Q: The target is 3-oxoacyl-ACP reductase from Pseudomonadota: MIADIRERWGDIDILVNNSGGPPPAPAQGTDGAVWQQQFSVMVASLIQLTDKLLPAMRSRGWGRIITTTSSGVITPIPGLALSNALRMSLLGWSKTLASEVAGDGVTVNVMVPGRIATDRVSQLDAFKAQRENSSAEAVAEKSRQSIPAGRYGEPQEYGAVAAFLASQPASYITGAVIRVDGGLIGAI

The starting minibinder is: MTDVEKALKKLREKGLDLMVAILEEIAKKGDIEEVELIDLSPEPDTILIPIEVNKNIDLMKDN

The two are predicted to dock like this:
């Protein structure tokens, strides 16, 4: 636990949590110690940090808690049991917390990215192309065809949603799971 | 370098491109310079970013 910012707990108005990326793992057979370690790193640590920041936000009557996740929290990704299960747990936590703190002007929301044009996504496309004996452009084109918007999102488009959620006008949005995915995720 | 610029550099070095985009847009629209990165993970790929921001985020700002 990192607690070196105790002097500034009262000064934080906006918390942006990143849930991290655990290793790929099957649902069956993954060691219980791995589950416990990844829960501590990805989930418990975020909850503990938020718990330390919340009292001051609630006392001031204003705060923003935004957690960015992955599409696996809505449509589980094959081969990623740790990511799917542990990031999904943050949705339940976020929704529950939102109801508890809403009366104090604190909003609590989750963001879910689709395919955003980042260096990491480019690396993943190139990796998939090599595995499939294809080109990175062919992989990207196939990905675009699966997205109703017909394109990858730009990083600025994702960031703009976070900035809106962090702003005063977003005061009535809480307990939400906001997809920024060009329509990619078909589940409701 | 400002706190925002230092934080962006660290996020880029870690390959956290979506967090870069988030911080860039919040800082730009909020006219903020005060940011603190907190790494609560023992693993290098998990970073928590508590952003200290004045509540005056101007959604019409296009910088």
């Amino acid at each position: 636990m990192i607690a070196d910012i105790r002097e500034r707990w009262g000064d934080i108005d906006i918390l942006v949590n990143n849930s991290g990326g655990p290793p790929p793992a099957p649902a069956q057979g993954t060691d219980g110690a791995v589950w416990q370690q990844q829960f501590s790193v990805m989930v418990a640590s975020l909850i503990q940090l938020t718990d330390k920041l919340l009292p001051a936000m609630r006392s001031r009557g204003w705060g923003r808690i935004i957690t960015t996740t992955s599409s696996g929290v809505i449509t589980p990704i094959p081969g990623l049991a740790l990511s799917n299960a542990l990031r999904m747990s943050l949705l339940g936590w976020s929704k529950t917390l939102a109801s508890e703190v809403a009366g104090d002007g604190v909003t609590v929301n989750v963001m879910v990215p689709g395919r955003i044009a980042t260096d990491r996504v480019s690396q993943l496309d190139a990796f998939k192309a090599q595995r499939e004996n294809s080109s990175a452009e062919a992989v990207a084109e196939k990905s675009r065809q699966s997205i109703p918007a017909g394109r990858y999102g730009e990083p600025q488009e994702y960031g703009a949603v976070a900035a809106f959620l962090a702003s005063q006008p977003a005061s009535y949005i809480t307990g939400a799971v906001i997809r920024v995915d060009g329509g990619l995720i078909g589940a409701i | 370098m400002t706190d925002v610029e230092k934080a962006l550099k660290k996020l880029r070095e870690k390959g956290l491109d979506l967090m870069v985009a988030i911080l860039e847009e919040i800082a730009k629209k909020g006219d903020i310079e005060e940011v603190e990165l907190i790494d609560l993970s023992p693993e290098p790929d998990t970073i928590l970013i508590p952003i200290e921001v004045n509540k005056n985020i101007d959604l019409m700002k296009d910088n």

How does it sit?

A: Its second helix lays L18, M19 and I22 against a largely nonpolar patch that includes target V16, I116 and Y158. Its second strand pairs with the target's, I49 and I51 making backbone hydrogen bonds to target V16 and I14. On the first strand, I38 and L40 meet target helices, and E36 forms a salt bridge with target R8. These structures and all the binding effects, however plausible, are computed rather than measured.

Q: What does the first step, D39V, do?

A: Predicted binding is about unchanged, so the start remains the reference, the best design so far. The first-strand aspartate has no stable contact, while valine meets target I12, L15 and L53 and pairs with the target backbone. The binder sits differently, though, so these are not simply extra contacts.

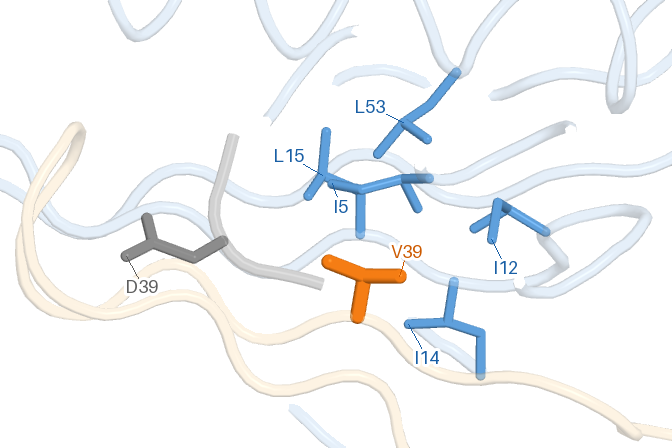
D39V near target I12, L15 and L53, with the old side chain gray, the new one orange and target residues blue. Here and below, any dashes link polar atoms that lie close in one sampled model; the text counts only contacts that most of the models share.

Q: And I47V, on the second strand?

A: It is predicted to be neutral and is not kept. Isoleucine only grazes target N18, so losing that contact probably costs little.

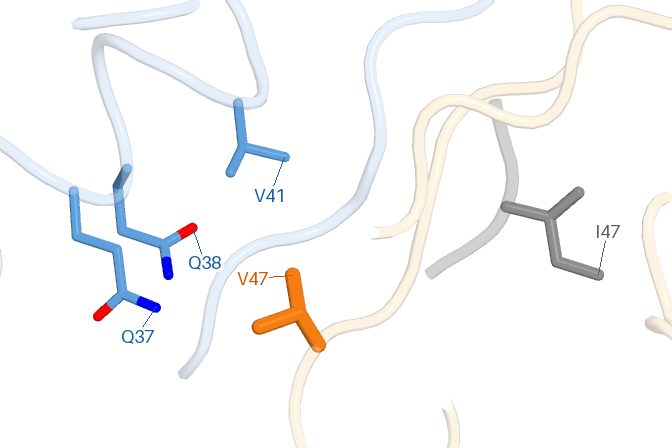
I47V with target Q37, Q38 and V41.

Q: What about P44T?

A: Predicted binding is improved, making this the reference. In the loop between the binder's strands, proline makes no lasting contact, whereas threonine rests on target G21. That contact may help, as may freeing the backbone from proline's ring.

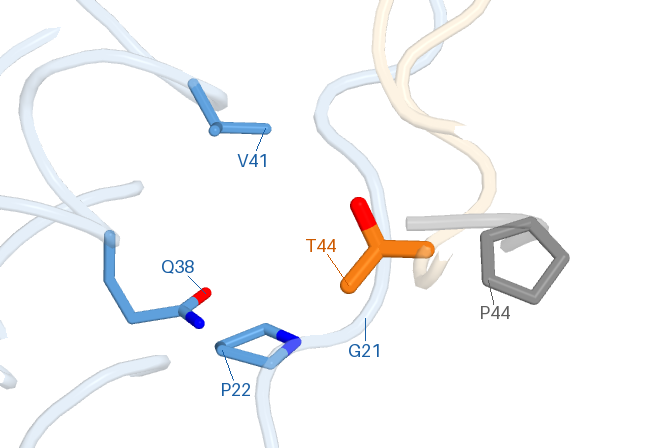
P44T with target G21, P22, Q38 and V41.

Q: How does D45G fare next door?

A: It is predicted to weaken binding and is dropped. The aspartate's backbone hydrogen-bonds to target N18, which glycine merely brushes. Added flexibility may loosen the start of the second strand.

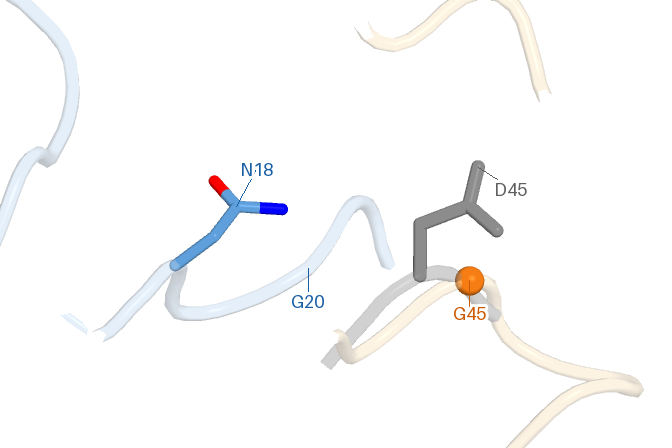
D45G with target N18 and G20.

Q: What comes of D31G+T44P+I51F?

A: A large predicted loss. Proline gives up the contact with target G21, and phenylalanine loses I51's backbone bonds to target D13 and I14, perhaps because its ring fits poorly. Binder position 31 stays off the interface, but no single edit can be blamed.

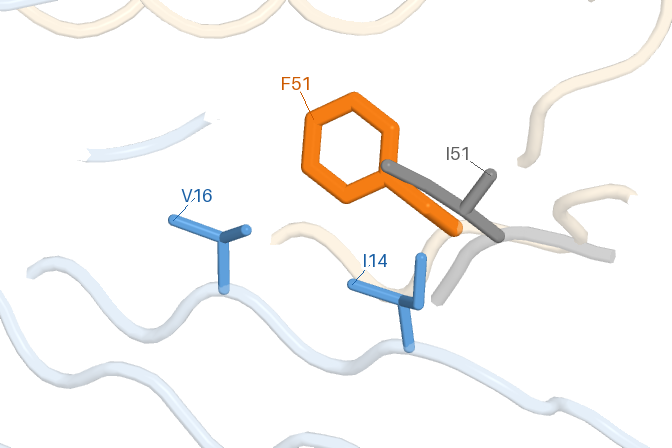
I51F with target I14 and V16.

Q: And L18F+T46F+I47Q?

A: Predicted affinity is much lower. Binder F18 keeps leucine's partners, but F46 loses threonine's hydrogen bond to target S19 and lies along target G20 to P23, while Q47 loses the backbone pairing with target N18. Disturbed strand pairing is a plausible cause.

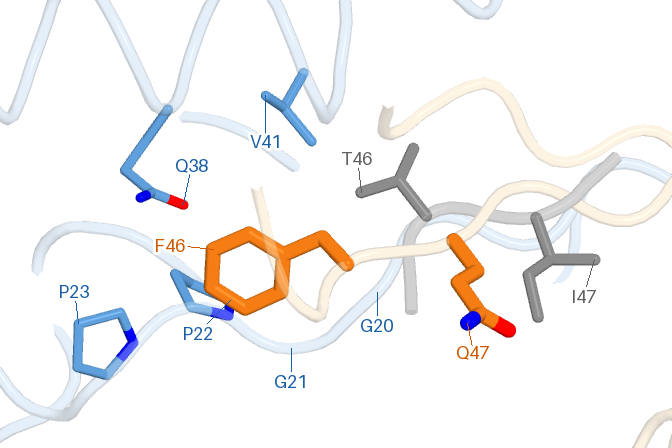
T46F+I47Q with target G20, G21, P22 and P23.

Q: What happens with K29R+I51L+L59H?

A: Predicted binding is reduced, and the binder shifts. On the helix, arginine trades target A163 and S167 for A160. L51 pairs with target D11 instead of D13 and I14, suggesting a slipped strand. Binder position 59 has no firm contact either way.

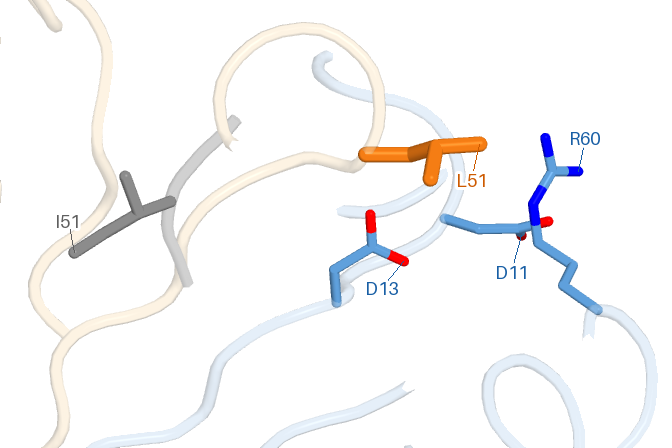
I51L with target D11, D13 and R60.

Q: How about E36P+I38K+L48E+E52D?

A: This step is predicted to be strongly deleterious. Proline removes the salt bridge from position 36 to target R8, and charges replace I38 and L48, both of which lie against target L49. The binder moves, and although D52 gains a salt bridge to target R60, charge on this greasy surface is probably costly.

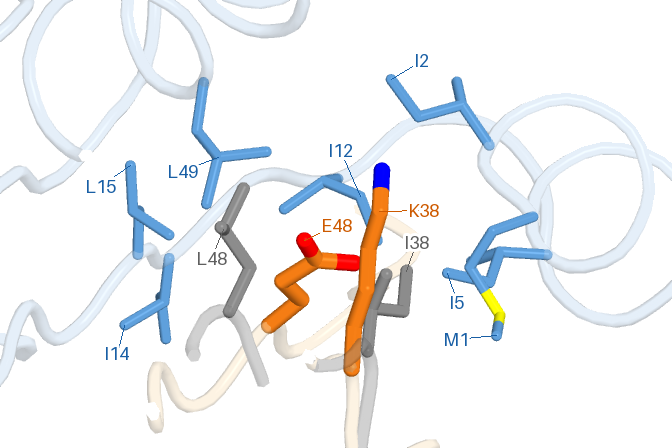
I38K+L48E with target M1, I5, I12 and L49.

Q: What does I47L+L48A+N56D do?

A: It brings a predicted gain and becomes the reference. L47 keeps the backbone bond to target N18 and now also nestles against it. A48 only skims target L15, N17 and L49, where leucine sat snugly, and loop position 56 stays free. The contacts do not clearly explain the gain.

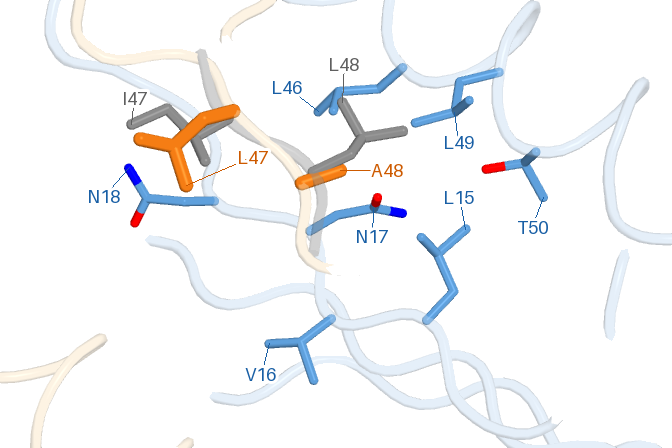
I47L+L48A with target L15, N17, N18 and L49.

Q: And D17E+L47V+D62N?

A: Predicted binding is essentially unchanged, and the reference stands. On the helix, the longer glutamate adds contact with target D119, still a like charge. Valine keeps only the backbone bond to target N18, and binder position 62 has no settled partner.

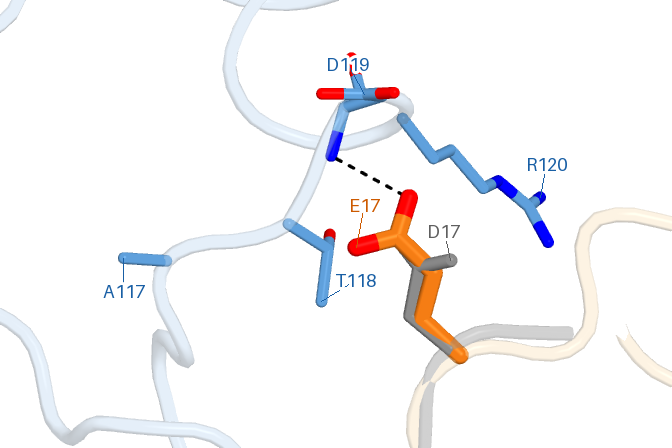
D17E with target T118, D119 and R120.

Q: What about L47V alone?

A: It is predicted to be neutral and is set aside. The backbone bond to target N18 survives, suggesting that leucine's additional packing matters little.

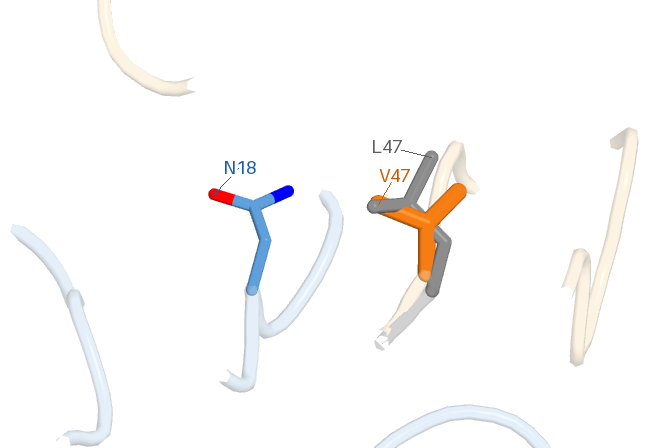
L47V with target N18.

Q: How does E25N+T44E+I49A+I51V fare?

A: Predicted binding is greatly reduced. N25 still lies on target G159 and A160, but the binder shifts. E44 leaves the target's G21 loop, and positions 49 and 51 lose their backbone bonds to target V16, D13 and I14. Side chains may help hold that pairing in place, though these edits cannot be separated.

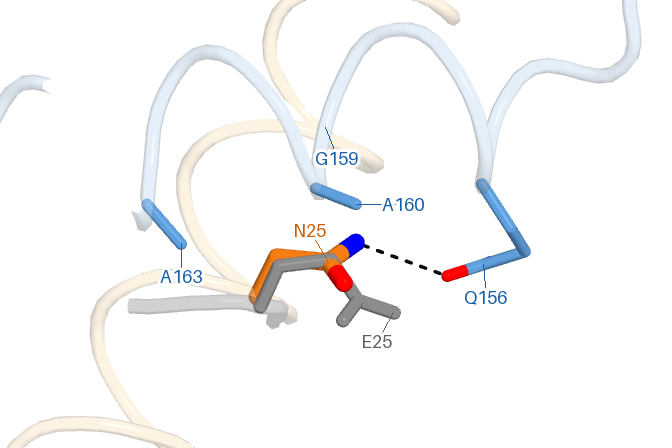
E25N with target Q156, G159, A160 and A163.

Q: And D17E alone?

A: Predicted affinity is about the same, so the reference stays. Both acids touch target T118 and hydrogen-bond to the backbone of target D119, and the extra reach seems to add little.

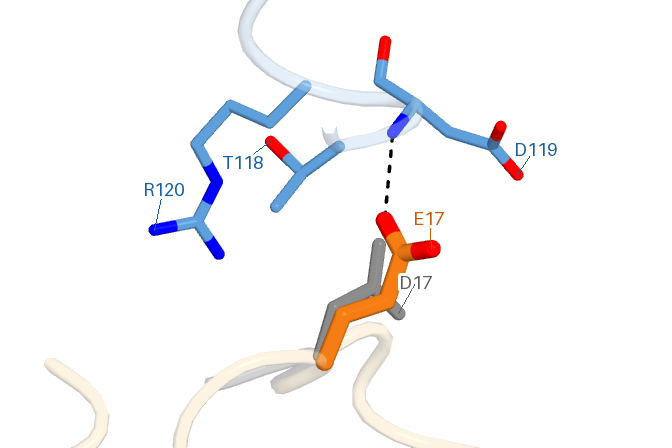
D17E beside target T118, D119 and R120.

Q: What follows from L18Y+A21L+L40A?

A: It is predicted to weaken binding sharply. Tyrosine exchanges contact with target T118 for a hydrogen bond to target G114, and L21 reaches target Y158. A40 gives up leucine's packing against target S45 and L46. Crowding under the helix, lost nonpolar contact on the strand, or both could be responsible.

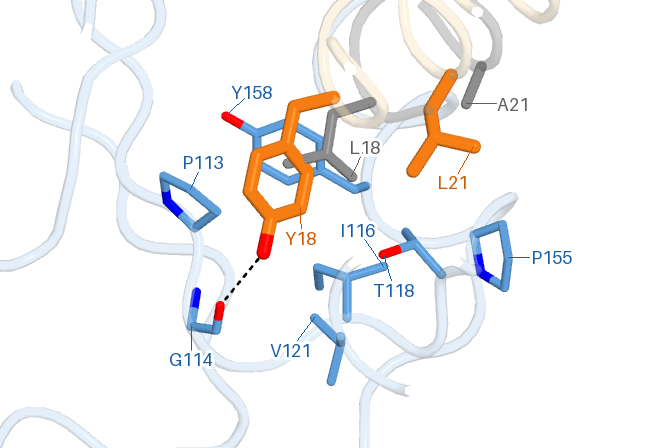
L18Y+A21L with target P113, G114, I116, P155 and Y158.

Q: And D17E+S41D+D45G+I57S?

A: Predicted binding is improved, giving a new reference. E17 behaves as before, D41 touches target V41 as serine does, and position 57 remains free. G45, a predicted loss alone on an earlier reference, here keeps its backbone bond to target N18. Binder L59 gains a backbone bond to target Q168 and M60 meets target W62, which may help, but no one edit earns the credit.

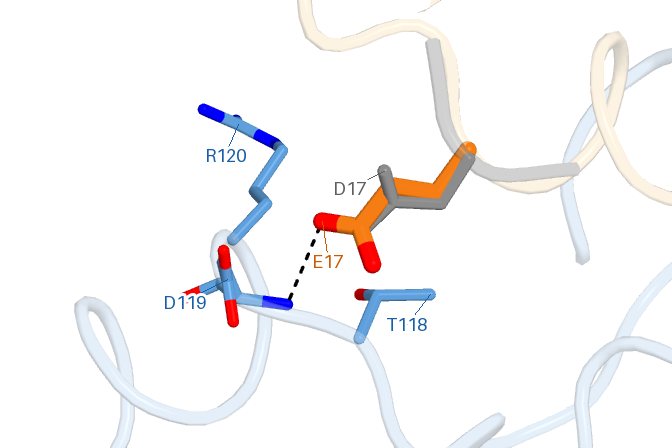
D17E near target T118, D119 and R120.

Q: Which design is best overall?

A: That one, carrying D17E+S41D+P44T+D45G+I47L+L48A+N56D+I57S. Its predicted affinity is far higher than the start's, and its interface is modelled with confidence. Its sequence is: MTDVEKALKKLREKGLELMVAILEEIAKKGDIEEVELIDLDPETGTLAIPIEVNKDSDLMKDN

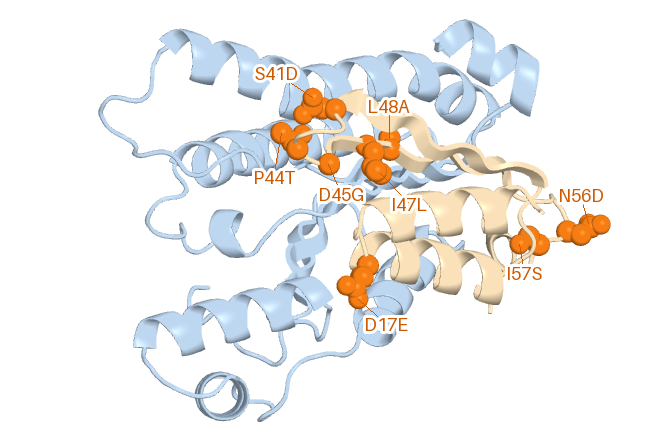
The final complex, with the target pale blue, the binder pale orange and side chains that differ from the start as orange spheres.

Q: What does this target want from a binder?

A: The predictions favor a strand paired with target D13 to N18, with leucine or valine at binder position 47, isoleucine at 49 and 51, and threonine at 44 and 46 beside the target's glycine loop. They favor nonpolar side chains on either flank, L18, M19 and I22 on the helix and I38 and L40 on the first strand, with an acid at 36 facing target R8. Alanine suffices at 48.

They disfavor proline at 44. On the weaker evidence of combined edits, they also disfavor aromatics at 18, 46 or 51, charges at 38 or 48, and smaller side chains at 40, 49 or 51.